Scientist: The target is a DUF1828 domain-containing protein: MRFMAEMIRIDTDVLDNTGEAVPLYVYQTVSLLGERVAITDGVYFVEDLLNAKGQSQLSEDDVKRIKQQLKGTPMTFDTRNHALRLKCSVKEADANITLATKVLERLQNATK

The starting antibody Fv, numbered sequentially along each chain, is: VH: QVQLVQSGAEVKKPGASVKVSCKASGYTFSSRIISWVRQAPGQGLEWMGVIIADVDDSYAQKLQGRVTMTTDTSTSTAYMELRSLRSDDTAVYYCARMRKDVLYVWGQGTTVTVSS VL: DIQMTQSPSSLSASVGDRVTITCRASEDIKKLLSWYQQKPGKAPKLLIYAAHKLKTGVPSRFSGSGSGTDFTLTISSLQPEDFATYYCQQSKKSETFGQGTKLEIK

Where do they meet?

Colleague: The target offers a stretch from E6 to R9, aromatic Y25, Y27 and Y44, acidic D16, E20, E47 and D48, and a loop around N81. All structures and binding outcomes here are computer predictions, not measurements.

Scientist: Call the best design so far the parent sequence. True or false: heavy-chain R99E with light-chain S94Y strengthens binding.

Colleague: False; predicted binding weakens. Heavy-chain R99 forms a salt bridge with target E47, and light-chain S94 pairs backbones with target M7. The mutant has no reliable pose, but glutamate plausibly repels E47.

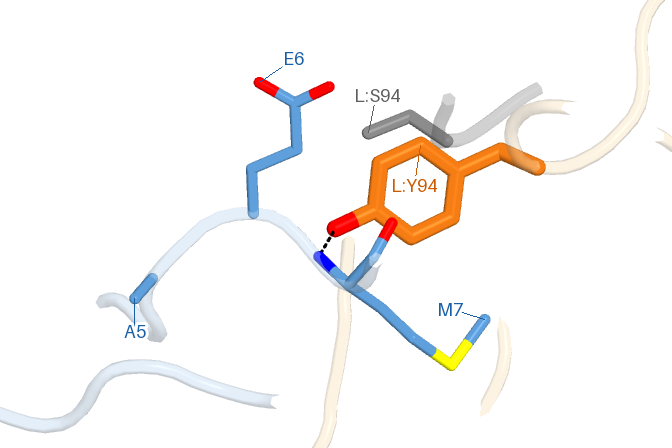
Light-chain S94Y, old side chain gray and new orange, with target A5, E6 and M7 in blue. The close-ups each come from a single predicted structure, whose polar contacts are dashed; the text follows the consensus of the predictions, so the two can differ.

Scientist: Could heavy-chain S30N with light-chain K92S boost affinity?

Colleague: Yes, a boost is predicted, and both carry forward. Light-chain K92 only grazes the target, whereas serine makes a backbone hydrogen bond with target R9, perhaps because CDR-L3 settles closer. Heavy-chain N30 just brushes target R80 and H82.

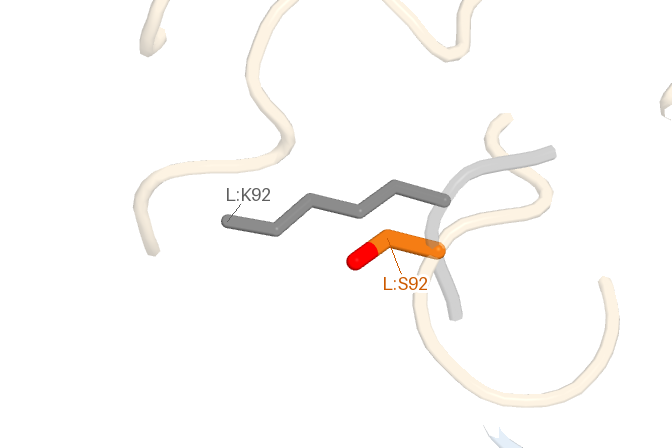
Light-chain K92S, with no target residue near enough to draw.

Scientist: True or false: with heavy-chain A53N and light-chain K53E, binding falls short of the parent sequence.

Colleague: True, far short in the prediction, with no dependable pose. Heavy-chain A53 rests against target N81, where asparagine may crowd, and light-chain K53 pairs with target E20, which glutamate should repel.

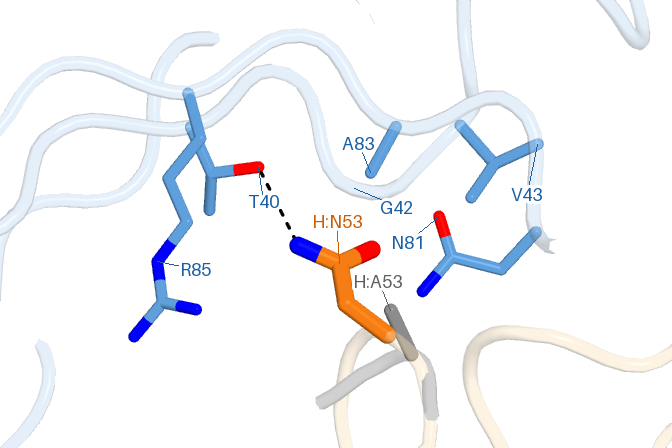
Heavy-chain A53N with target G42, N81 and R85.

Scientist: Is it a worse binder after heavy-chain D54Q and D56W?

Colleague: Yes, it is predicted to bind far worse. In CDR-H2, D54 only skims target N81 and D56 has no steady partner. The mutant cannot be placed reliably, so contacts don't explain the loss.

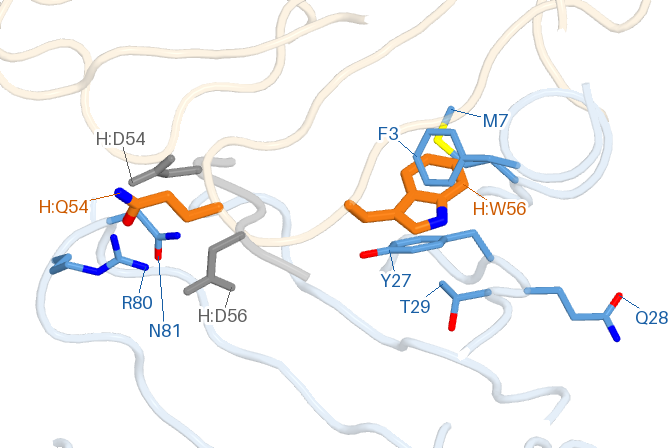
Heavy-chain D54Q and D56W, laid onto the parent's pose, with target Y27, R80 and N81.

Scientist: True or false: heavy-chain I33L with light-chain S94P tightens binding.

Colleague: False; modelled binding is much weaker and the pose uncertain. Heavy-chain I33 lies against target Y25 and G42, where leucine may fit differently. Proline lacks an amide hydrogen and could disrupt the light-chain backbone bond to target M7.

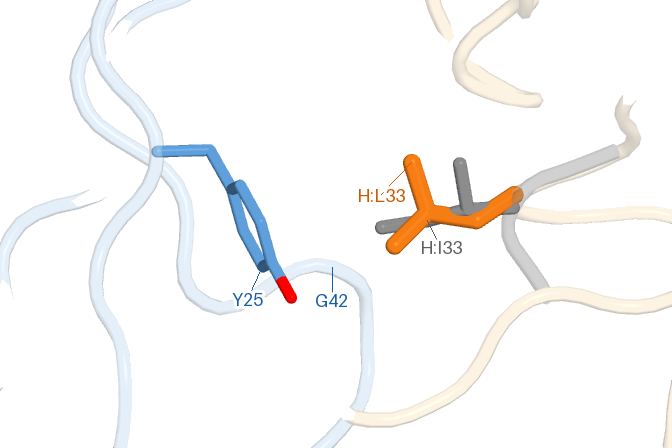
Heavy-chain I33L with target Y25 and G42.

Scientist: Could heavy-chain N30L and R97F raise affinity?

Colleague: No, it is expected to drop. Heavy-chain N30 makes little contact, but phenylalanine cannot reproduce R97's salt bridge to target E47. That is a possible cause, though no trustworthy pose emerges.

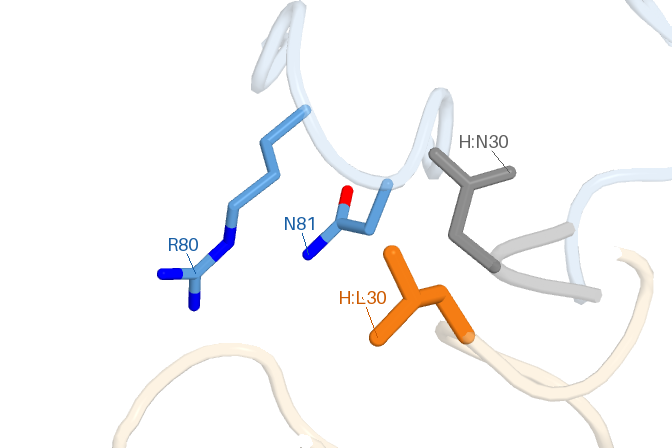
Heavy-chain N30L with target R80 and N81.

Scientist: True or false: with heavy-chain D56E and light-chain S92G, it no longer binds as well.

Colleague: True; predicted binding falls sharply, leaving no clear pose. Heavy-chain D56 has no stable contact, and light-chain S92 holds target R9 through backbone atoms that glycine shares, so the contacts offer no explanation.

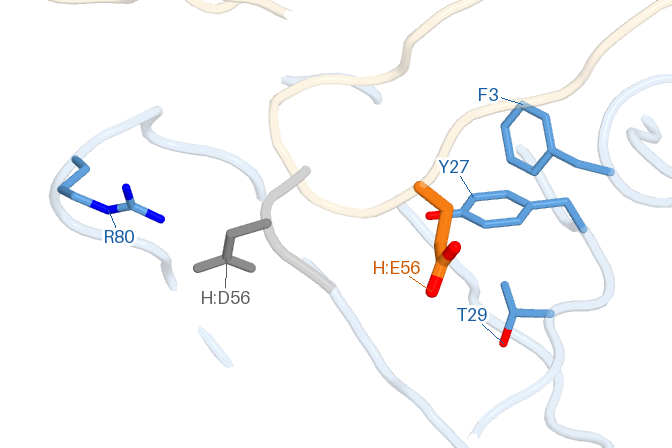
Heavy-chain D56E, laid onto the parent's pose, with target F3, Y27, T29 and R80.

Scientist: Is binding worse after heavy-chain I33W and S58V plus light-chain S91Y?

Colleague: No, it is predicted to improve, and all three stay. Tryptophan keeps isoleucine's packing against target Y25 and G42, reaches M7 and hydrogen-bonds to G42's backbone. Valine meets target M4, where serine had no steady contact, and tyrosine turns a glancing touch on target R9 into packing. Heavy-chain R32 also gains target E47. Fuller packing probably helps, but no single replacement can take the credit.

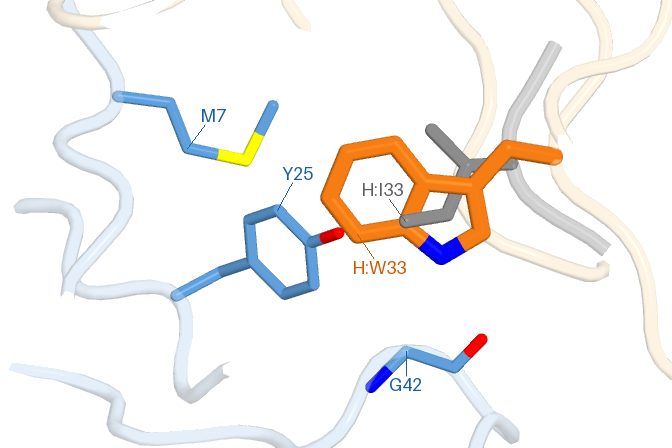
Heavy-chain I33W with target M7, Y25 and G42.

Scientist: True or false: heavy-chain Y27H with light-chain S94Y strengthens binding.

Colleague: False; computed binding weakens. Heavy-chain position 27 has no steady contact either way. Light-chain Y94 keeps a bond to target A5 and leans on E6 but loses serine's bonds to M7, while light-chain Y91 and S92 release target R9. The bulky ring may displace CDR-L3.

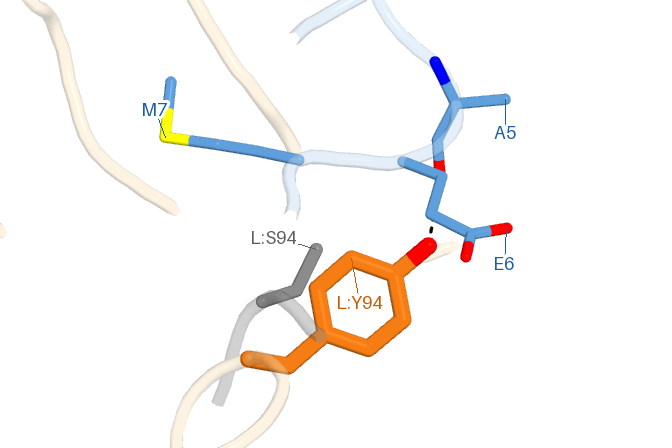
Light-chain S94Y with target A5, E6 and M7.

Scientist: Could light-chain S92G and K93R boost affinity?

Colleague: No, predicted binding stays about level, so neither is kept. Glycine preserves the backbone bond to target R9. Arginine retains lysine's packing on target E6, adding a salt bridge there and contact with I8, without evident net benefit.

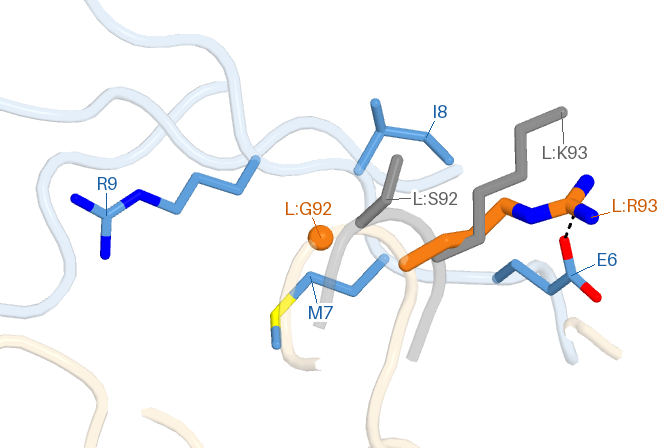
Light-chain S92G and K93R with target E6, M7, I8 and R9.

Scientist: True or false: heavy-chain K100L, D101E and V102Y leave binding below the parent sequence.

Colleague: True, it is modelled to bind less well. Leucine still touches target Y44 but forfeits lysine's salt bridge to D16 and hydrogen bond to T18. That may outweigh glutamate's new packing against target R9 and Y25. Heavy-chain position 102 remains unengaged.

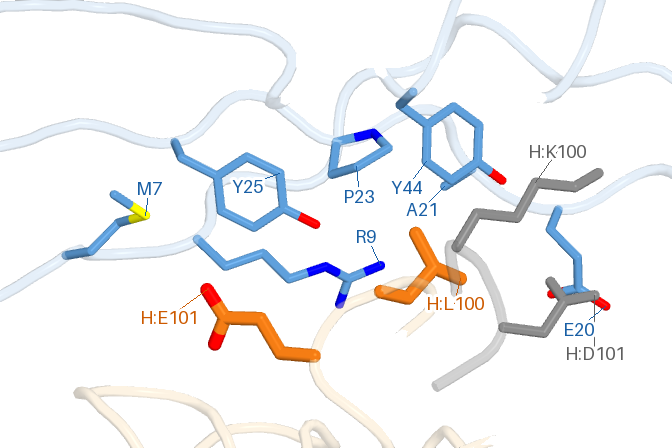
Heavy-chain K100L and D101E with target R9, Y25 and Y44.

Scientist: Is it a poorer binder after heavy-chain S31R and K100R?

Colleague: No, predicted binding is about the same, and the parent sequence stands. Heavy-chain R100 keeps the bridge to target D16, suggesting either positive side chain serves. Heavy-chain R31 adds packing against target V43, N81 and H82, yet the pair gains nothing clear.

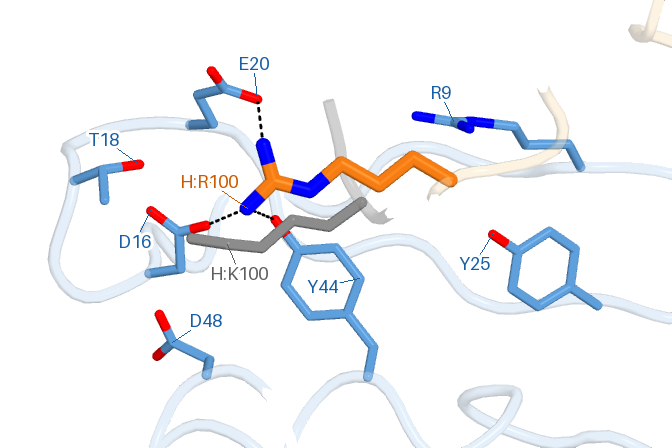
Heavy-chain K100R with target R9, D16 and Y44.

Scientist: True or false: heavy-chain D101N with light-chain L32N improves binding.

Colleague: True; predicted binding improves greatly, and both are kept. In the parent sequence, heavy-chain D101 merely brushes target Y44; asparagine hydrogen-bonds to target R9 and Y25. Light-chain N32 trades leucine's packing on R9 for a hydrogen bond. Neutral amides, able to donate and accept, seem to suit this polar spot. The pose also shifts, bonding heavy-chain W33 to target Y44 and heavy-chain D54 to target N81.

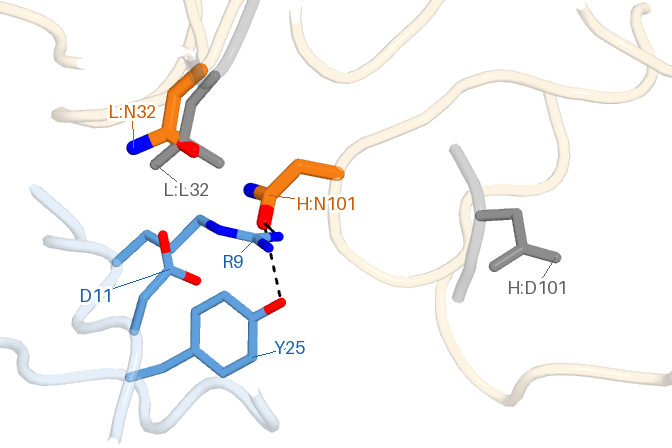
Heavy-chain D101N and light-chain L32N, with the parent laid onto the mutant's pose, beside target R9, D11 and Y25.

Scientist: Could heavy-chain R32S and D56E increase affinity?

Colleague: No, a decrease is predicted. Serine abandons arginine's hold on target V43 and N81. Heavy-chain D56 by now hydrogen-bonds to target Y27 and bridges to R85; glutamate keeps only packing on Y27, perhaps being too long.

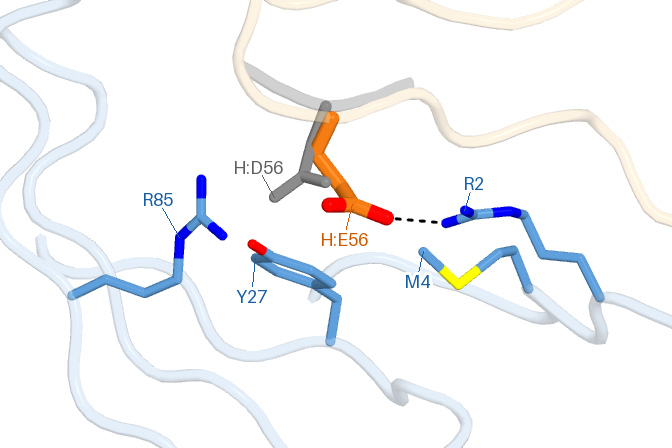
Heavy-chain D56E with target Y27 and R85.

Scientist: True or false: with heavy-chain D54S and light-chain S92A, the mutant binds less well than the parent sequence.

Colleague: True, much less well in the prediction. Light-chain A92 retains the backbone bond to target R9, while heavy-chain S54 loses the one to target N81. That points toward D54S, though it is never tested alone.

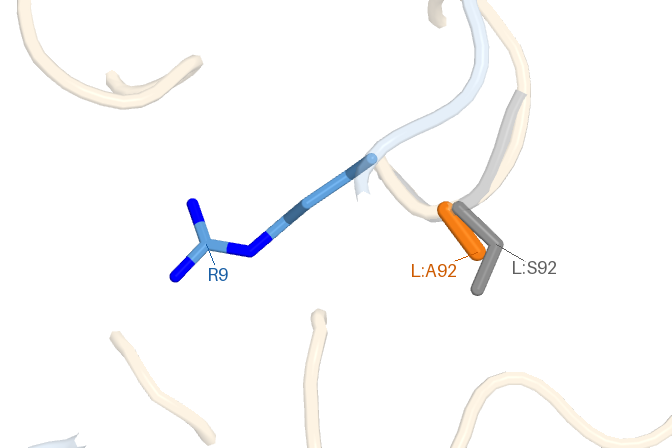
Light-chain S92A with target R9.

Scientist: Which design is best overall?

Colleague: It carries heavy-chain S30N, I33W, S58V and D101N with light-chain L32N, S91Y and K92S. Its interface is confidently modelled, and it is predicted to bind far better than the start: VH: QVQLVQSGAEVKKPGASVKVSCKASGYTFNSRWISWVRQAPGQGLEWMGVIIADVDDVYAQKLQGRVTMTTDTSTSTAYMELRSLRSDDTAVYYCARMRKNVLYVWGQGTTVTVSS VL: DIQMTQSPSSLSASVGDRVTITCRASEDIKKNLSWYQQKPGKAPKLLIYAAHKLKTGVPSRFSGSGSGTDFTLTISSLQPEDFATYYCQQYSKSETFGQGTKLEIK

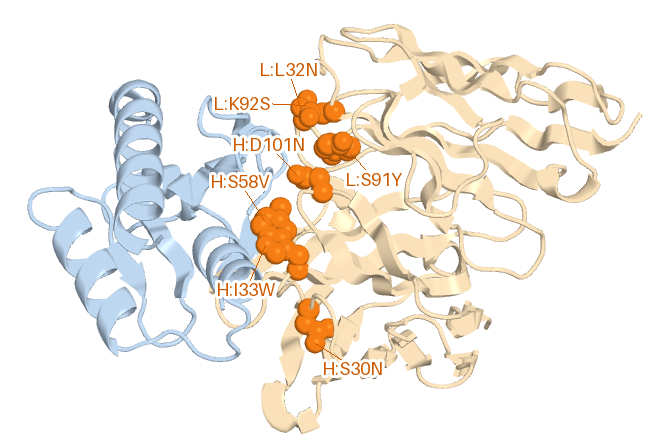
The final complex, target pale blue and binder pale orange, with changed side chains as orange spheres.

Scientist: What does this target want from a binder?

Colleague: The predictions favor aromatics at heavy-chain 33, against target M7, Y25 and Y44, and at light-chain 91, against target R9, with neutral amides at heavy-chain 101 and light-chain 32 bonding that same arginine. They favor positive charges at heavy-chain 99 and 100 and light-chain 53, facing the target's acids, and small residues at light-chain 92 and 94 for backbone pairing. Heavy-chain R32, D54 and D56 hold the region around target N81 and R85.

Because replacements come in groups, individual roles remain inferences. Still, the predictions argue against reversing or removing those charges, lengthening heavy-chain D56, or putting tyrosine or proline at light-chain 94.